A binder for this site on a bacterial DUF4338 domain-containing protein faced a mixed chemical problem. The surface was rich in arginines, whose charges are costly to take out of water, and between them lay nonpolar side chains and exposed backbone. All structures and outcomes here were computed, not measured, and real binding may differ.

Target sequence: MDVPFWIGDREFREADLELIRNTVQRFSRLSREEIAATLCENLPWKSPNGRLKVEACHKLLLKLEQKGVVTLPPLRAQGPRGCRERRGGVVQTQLQACLRDVLPVIVEPVRPEERADWNATMATYHPLGYLRGIGARIQYWIRAQGPNGPVIVGAMLFGAAAKALAVRDEWIGWTAEQRRRYRPRIVNNNRFLILPGVQIPHLASHALALAARRIRADWKVRYGFEPVLLETFVEPQYPGTCYRAANWIEIGKTAGRGRQDRFFEYGTSVKSIWVYPLVRDWRKRLVEPFPQLVEDEWGESR

Starting minibinder, 68 residues: SELEQLFYYLSIEQQKEVIKIIRELKASEDAEEFKRRIREYAEEDEDFESFAEELFDFADSGEVWRFV

Backbone model:
């Protein structure tokens, strides 16, 4: 980058570029936004009214990276947390037992401080890897009673339902407008992992049952409403035995390469579709009338 | 509305943060400052980042200012 150059009324010289390089290197763990704000304070770089020129600094940083002057931290999804996700502790457990000998099995939402370990563990052991947080989700640990107290034996991810899914939509019997309105009441089991060192017959179906008993309350706490139906997709090489044993219902198969969905639940393979009603009147709750919501957006009941 | 549907997928904490930003900027309707703050929040909350671009569209249209 040739100096001096101007952006607006601010001249940039070699000393400014050195400060930029040092700040980017020193604060490589911070977001690009925080780096830009820090630079604006230290250069300084302010508008005439005293406000930091952060957006202009963002543009400059991108241009400097393009020219090889700096290396910015990864995109927000791959920033300092991306580096720390590799350093999350991958959980390893060796446990072979009868289910009754490890009771109680506990399914619990992952705490914020545990998220890095959960992500690293799922990324390491699940064939589909870690599904980045696209939309609403709850992560669960599965714990069983080991010889020296509770141990993690598996993990689950529940997230937003598939946007459109012809077999499911026909099975429910809802219109496109009902799907748009009520799809949030369906939750997808996007990931289910039993750790590879764990061999406990019936553990998977037991954990699914435990998750089904608490997901409505957990979802209400986090998202403010209760789901009524669970769904999942099972790859063709797997028989879905744990879902069948947990009283899930196989309702058909995906069309393979269908419409792209913002949650990326569909691959190119044909998958079996399994569902689990959480309440007796689940279908009614997915097809109930909503003319009152359409006609009065401001104050009438739902 | 599409903005209302998006809010069903935000956690209660995410909704509070977005509403706070809308309220603080409502008088100015400064879409660029809204986007900057949403972008900054998205860097702190992995689950939220997928919604940022959708919110930007609603800021450009001005719909966010009528939502709250």
């Amino acid at each position: 980058m040739d100096v001096p150059f101007w952006i607006g009324d601010r001249e940039f010289r070699e000393a400014d570029l050195e400060l930029i390089r040092n700040t980017v290197q020193r604060f490589s763990r911070l977001s690009r936004e925080e780096i830009a704000a820090t630079l604006c304070e230290n250069l300084p770089w302010k508008s005439p009214n005293g406000r930091l020129k952060v957006e202009a600094c963002h543009k400059l940083l991108l241009k400097l990276e393009q020219k090889g002057v700096v290396t910015l931290p990864p995109l927000r999804a791959q920033g300092p947390r991306g580096c720390r996700e590799r350093r999350g502790g991958v959980v390893q457990t060796q446990l072979q037992a009868c289910l009754r000998d490890v009771l109680p099995v506990i399914v619990e939402p992952v705490r914020p401080e545990e998220r890095a370990d959960w992500n690293a563990t799922m990324a390491t052991y699940h064939p589909l890897g870690y599904l980045r947080g696209i939309g609403a989700r709850i992560q669960y640990w599965i714990r069983a009673q080991g010889p020296n107290g509770p141990v993690i034996v598996g993990a689950m991810l529940f997230g937003a339902a598939a946007k459109a899914l012809a077999v499911r939509d026909e099975w429910i019997g809802w219109t496109a407008e009902q799907r748009r309105r009520y799809r949030p009441r369906i939750v997808n089991n996007n990931r289910f992992l039993i750790l590879p060192g764990v061999q406990i017959p019936h553990l998977a179906s037991h954990a699914l049952a435990l998750a089904a008993r608490r997901i409505r309350a957990d979802w209400k706490v986090r998202y403010g409403f209760e789901p009524v139906l669970l769904e999942t997709f099972v790859e063709p090489q797997y028989p879905g035995t744990c879902y069948r044993a947990a009283n899930w219902i196989e309702i058909g198969k995906t069309a393979g390469r269908g419409r792209q969905d913002r949650f990326f639940e569909y691959g190119t393979s044909v998958k079996s579709i399994w569902v689990y009603p959480l309440v007796r009147d689940w279908r009614k709750r997915l097809v109930e009338p909503f003319p009152q919501l359409v006609e009065d957006e401001w104050g009438e009941s739902r | 509305s599409e903005l209302e549907q998006l809010f069903y997928y935000l956690s209660i904490e995410q909704q509070k943060e977005v509403i706070k930003i809308i309220r603080e900027l409502k008088a100015s309707e400064d879409a660029e400052e809204f986007k900057r703050r949403i972008r900054e929040y998205a860097e702190e909350d992995e689950d939220f980042e997928s919604f940022a671009e959708e919110l930007f569209d609603f800021a450009d249209s001005g719909e966010v200012w009528r939502f709250v």

Each mutant was compared with its parent, the best design up to that point.

## Glutamate 43 to tyrosine

Mutating glutamate 43 to tyrosine gave a large loss in predicted affinity. The binder's Glu43, in helix 3, had only grazed target Glu33, and the mutant could not be placed reliably. That marginal contact did not explain the loss.

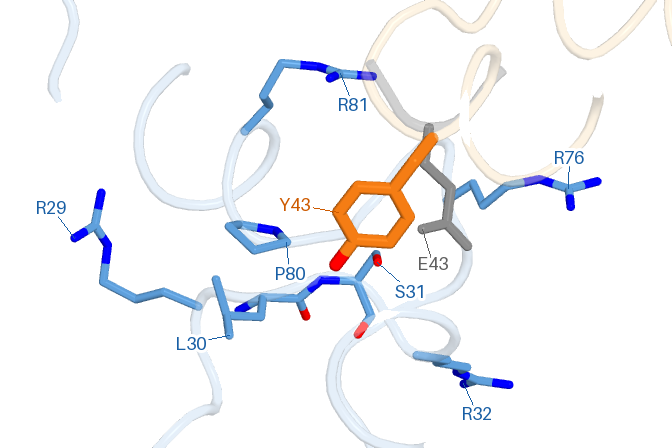
Glutamate 43 (gray) to tyrosine (orange), overlaid on the parent's pose, with target residues including Arg29, Arg32 and Arg76 in blue. Each close-up shows one of several predicted models, with close polar atoms joined by dashes; the text follows the consensus of the predictions, so the two can differ.

## Glutamate 49 to tyrosine

With glutamate 49 changed to tyrosine, predicted binding was weaker than the parent's. In helix 4, Glu49 had formed a salt bridge with target Arg132. The mutant had no dependable pose, possibly because a neutral ring could not replace that charge pair.

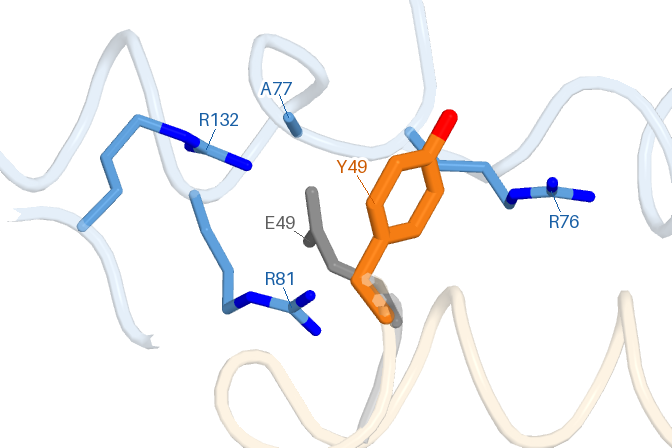
Glutamate 49 to tyrosine, overlaid on the parent's pose, with target Arg76, Ala77, Arg81 and Arg132.

## Tyrosine 9 to phenylalanine

A binder carrying tyrosine 9 to phenylalanine was expected to fall far short of the parent. Tyr9, in helix 1, had rested against target Ala136, Ala160, Arg183 and Pro184 and hydrogen-bonded to Arg183. Removing just the hydroxyl left the binding mode uncertain, suggesting that this bond mattered.

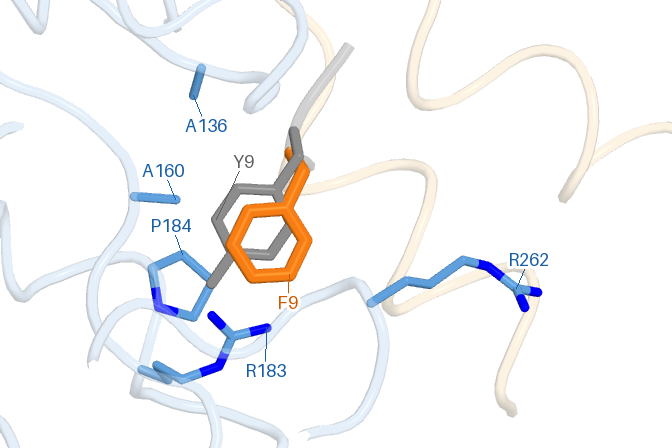
Tyrosine 9 to phenylalanine, with target Ala136, Ala160, Arg183 and Pro184.

## Tyrosine 9 to asparagine

Tyrosine 9 to asparagine brought a steep drop in predicted affinity, again without a reliable pose. Asparagine can hydrogen-bond, but was probably too short to fill the space or reach target Arg183. Together, the two mutants implied a need for both ring and hydroxyl.

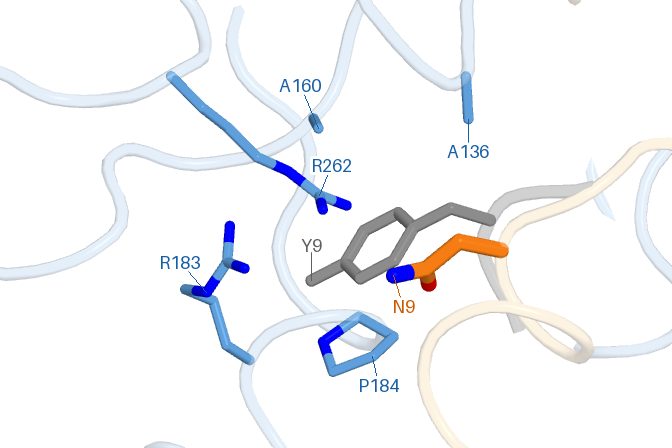
Tyrosine 9 to asparagine, overlaid on the parent's pose, with target Ala136, Ala160, Arg183 and Pro184.

## Serine 50 to proline

With serine 50 changed to proline, modelled binding was stronger, and this mutant became the parent. Ser50, in helix 4, had hydrogen-bonded to the backbone of target Gly135, whereas proline lay against target Gly133, Ile134 and Gly135. Glycines let a nonpolar ring approach closely, which apparently outweighed losing both that bond and binder Asp47's salt bridge to target Arg222.

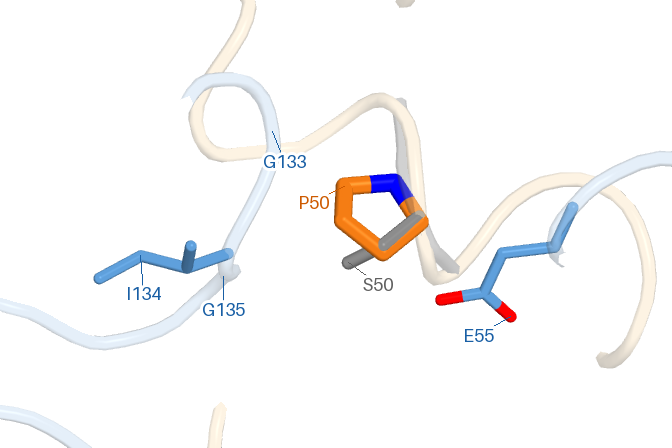
Serine 50 to proline, with the old binder overlaid on the new pose, beside target Gly133, Ile134 and Gly135.

## Serine 11 to threonine

Carrying serine 11 to threonine, the binder was predicted to track the parent closely, so serine stayed. Either loop residue leaned on target Arg222 and Tyr223. The pose shifted, restoring binder Asp47's bridge to target Arg222 but separating binder Pro50 from target Ile134, perhaps an even trade.

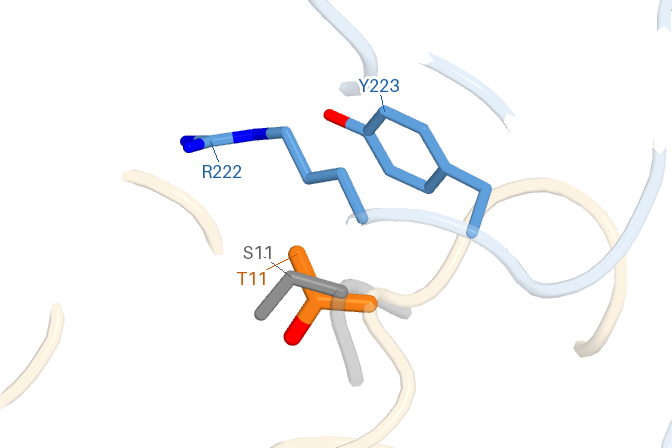
Serine 11 to threonine, with target Arg222 and Tyr223.

## Leucine 10 to glycine

Leucine 10 to glycine caused a large predicted affinity loss. This loop leucine had only brushed target Tyr223, yet the mutant found no convincing pose. Glycine's flexibility may have loosened the loop that positioned binder Tyr9, Ser11 and Ile12.

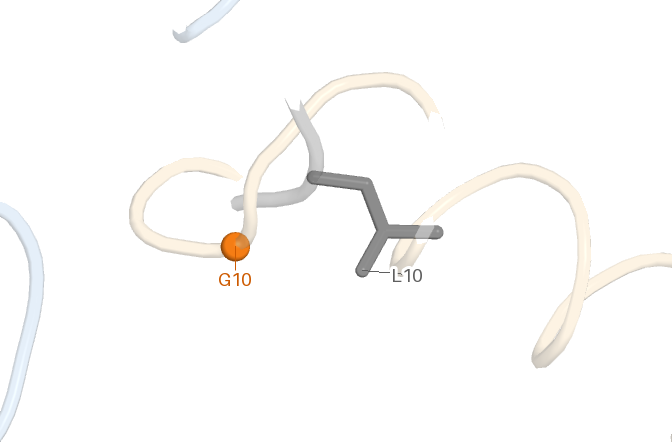
Leucine 10 to glycine, with no target residue near enough to draw.

## Glutamine 15 to arginine

With glutamine 15 changed to arginine, predicted binding was stronger, and the mutation was kept. In helix 2, Gln15 had lain against target Trp298. Arginine instead hydrogen-bonded to the backbone of target Tyr223, plausibly securing the segment already held by binder Ser11 and Ile12.

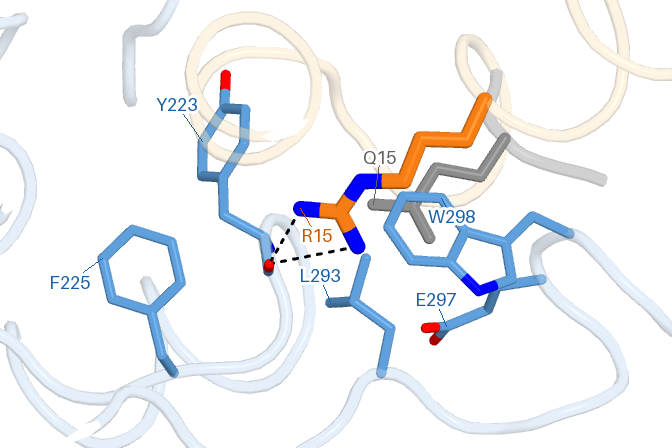
Glutamine 15 to arginine, with target Tyr223, Phe225, Glu297 and Trp298.

## Glutamate 53 to glutamine

A binder including glutamate 53 to glutamine was expected to outbind the parent, and it took over that role. Glu53, in helix 4, had lightly touched target Glu55 and Ala56, while glutamine made no lasting contact in the shifted pose. Relief of repulsion between the two glutamates may have accounted for the gain.

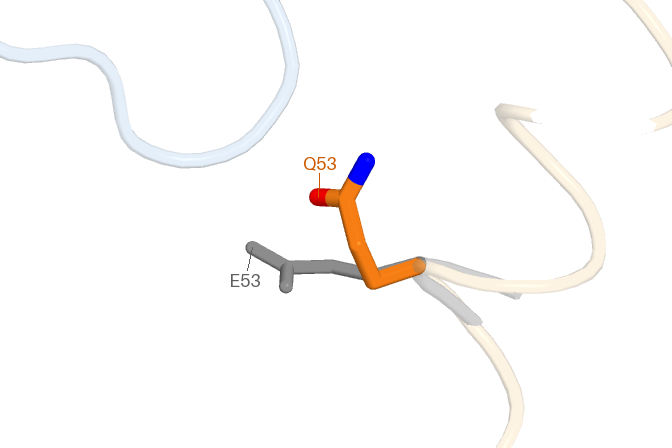
Glutamate 53 to glutamine, with the old binder overlaid on the new pose and no target residue near enough to draw.

## Serine 61 to aspartate

Serine 61 to aspartate lowered predicted affinity. Ser61, in helix 4, had no persistent target partner, and aspartate just reached target Arg51 as the pose moved. These contacts left the loss unexplained.

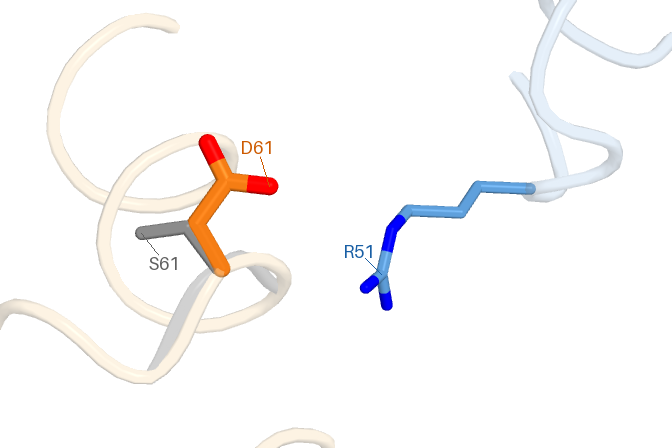
Serine 61 to aspartate, with the old binder overlaid on the new pose, beside target Arg51.

## Leucine 6 to phenylalanine

With leucine 6 changed to phenylalanine, computed binding was far weaker. Neither residue in helix 1 kept steady contact with the target. Elsewhere, binder Glu46 lost its hydrogen bond to target Tyr130, and binder Asp47 and Pro50 lost packing against target Arg137 and Ile134, respectively. The larger ring may have disturbed the binder's own helix packing.

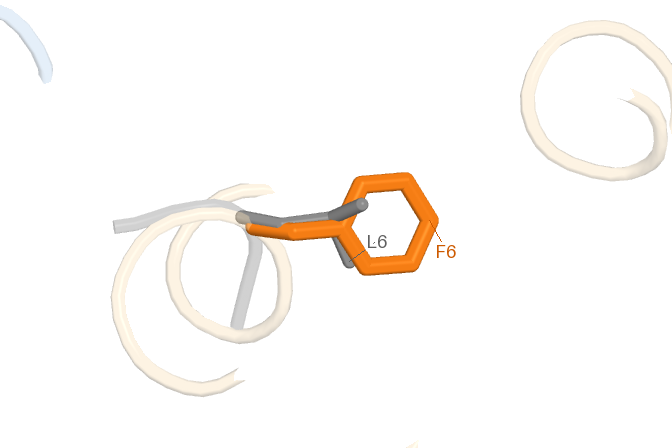
Leucine 6 to phenylalanine, with no target residue near enough to draw.

## Glutamate 2 to aspartate

The binder with glutamate 2 to aspartate was predicted to roughly match the parent, which was retained. Both acids formed a salt bridge from helix 1 to target Arg180, so side-chain length seemed to matter little here.

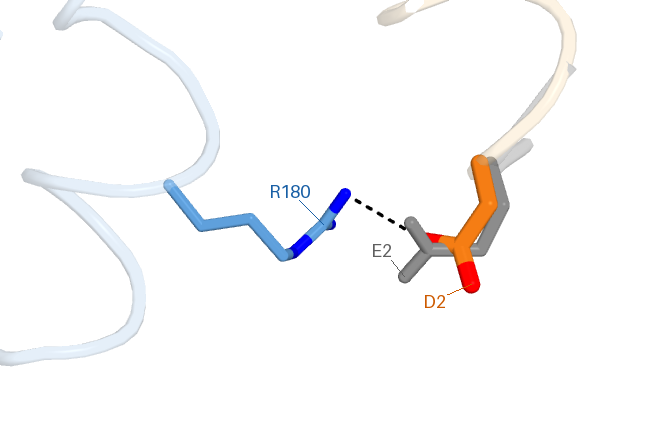
Glutamate 2 to aspartate, with the old binder overlaid on the new pose, beside target Arg180.

## Isoleucine 19 to arginine

Isoleucine 19 to arginine cut predicted affinity sharply. Ile19, in helix 2, had skimmed target Glu297, whereas arginine packed and formed a salt bridge with target Glu300. In the shifted pose, binder Gln5 gained a hydrogen bond to target Arg180's backbone, and binder Asp47 regained target Arg222. However, Gln5 left target Arg181, and binder Tyr8 left target Phe225 and Phe290. The new polar contacts apparently could not repay the lost packing.

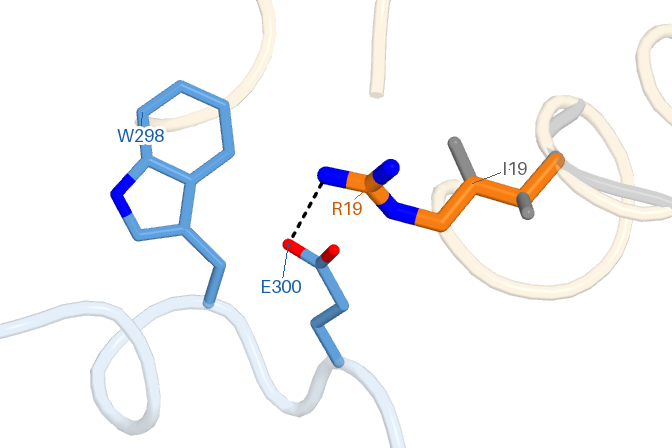
Isoleucine 19 to arginine, with the old binder overlaid on the new pose, beside target Trp298 and Glu300.

## Aspartate 47 to glutamate

With aspartate 47 changed to glutamate, modelled binding was weaker. The loop aspartate had formed salt bridges with target Arg115 and Arg137. Glutamate bridged Arg115 and Arg222 instead, though it still lay against Arg137. The pose moved and binder Glu46 lost its hydrogen bond to target Tyr130, suggesting that the longer acid fitted this cluster less well.

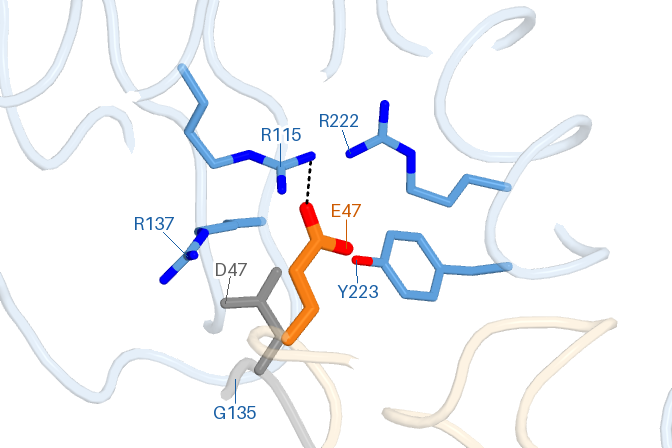
Aspartate 47 to glutamate, with target Arg115, Arg137 and Arg222.

## Proline 50 to serine

A binder reverting proline 50 to serine was expected to underperform the parent. Serine recovered its hydrogen bond to target Gly135's backbone but gave up packing against Gly133 and Ile134. As the pose shifted, binder Gln5 and Tyr8 lost target Arg181 and Phe290, respectively. This supported the earlier inference that the target loop preferred proline's packing.

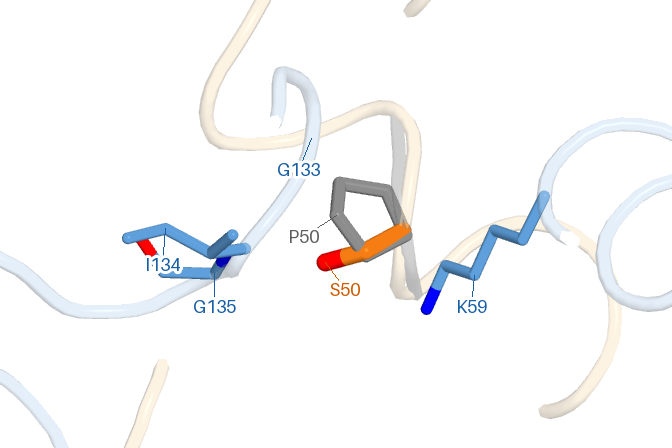
Proline 50 to serine, with the old binder overlaid on the new pose, beside target Gly133, Ile134 and Gly135.

## Tyrosine 8 to arginine

Tyrosine 8 to arginine reduced predicted affinity. Tyr8, in helix 1, had nestled among target Pro184, Phe225, Phe290 and Leu293 and hydrogen-bonded to Pro291's backbone. In an altered pose, arginine kept only Pro184 and added a salt bridge to target Glu297, probably poor compensation for uncovering a hydrophobic patch.

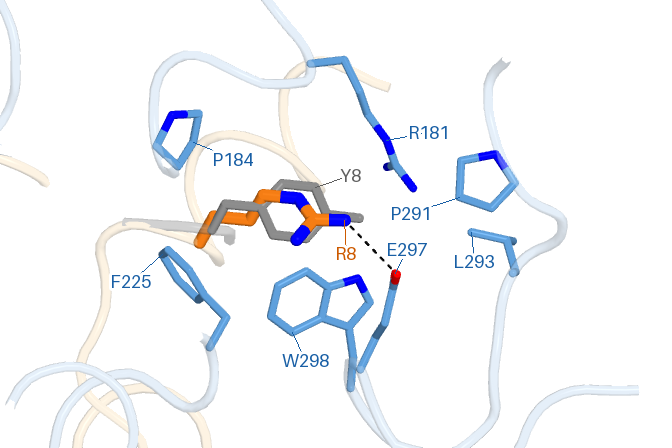
Tyrosine 8 to arginine, with target Pro184, Phe225, Pro291, Leu293 and Glu297.

## Phenylalanine 7 to leucine

With phenylalanine 7 changed to leucine, predicted binding was weaker. Phe7, in helix 1, had made glancing contact with target Leu293, while leucine settled against target Trp298 in a shifted pose. The contacts offered no clear reason for the decline.

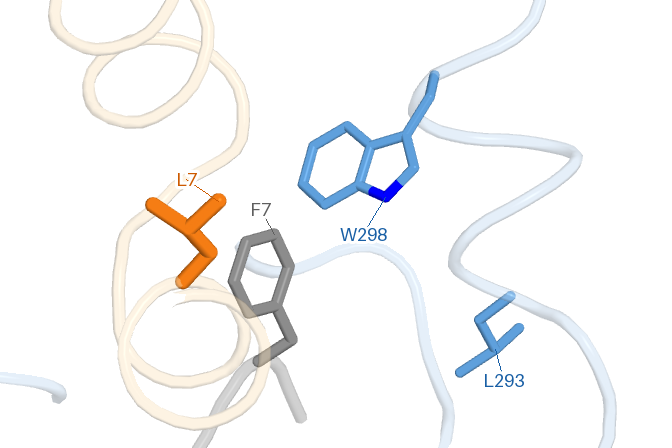
Phenylalanine 7 to leucine, with target Leu293 and Trp298.

## The resulting design

The best design combined serine 50 to proline, glutamine 15 to arginine and glutamate 53 to glutamine. It was predicted to bind far better than the starting design, with a confidently modelled interface.

Final sequence: SELEQLFYYLSIEQRKEVIKIIRELKASEDAEEFKRRIREYAEEDEDFEPFAQELFDFADSGEVWRFV

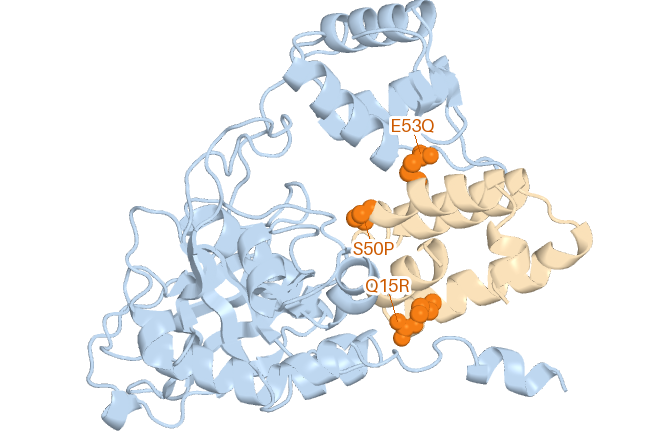
The final complex, with the target pale blue, the binder pale orange and the mutated side chains as orange spheres.

The predictions favored two tyrosines on binder helix 1: Tyr8 for the target's hydrophobic patch around Phe225, and Tyr9 for packing and hydrogen bonding at target Arg183. Binder Ser11, Ile12 and Arg15 held the target's Arg222 to Gly224 segment, partly through its backbone. Binder Glu46 and the short Asp47 met the arginine cluster around target Arg137, and binder Pro50 covered the glycine-rich loop. Binder position 53 did better with glutamine than glutamate, while position 2 accepted either acid and position 11 serine or threonine.

The predictions disfavored tyrosine in place of binder Glu43 or Glu49, aspartate at 61, and salt bridges gained at the expense of aromatic packing. They also argued for caution at binder Leu6, Phe7, Leu10 and Ile19, where mutations were costly even though the original side chains made little or no contact with the target.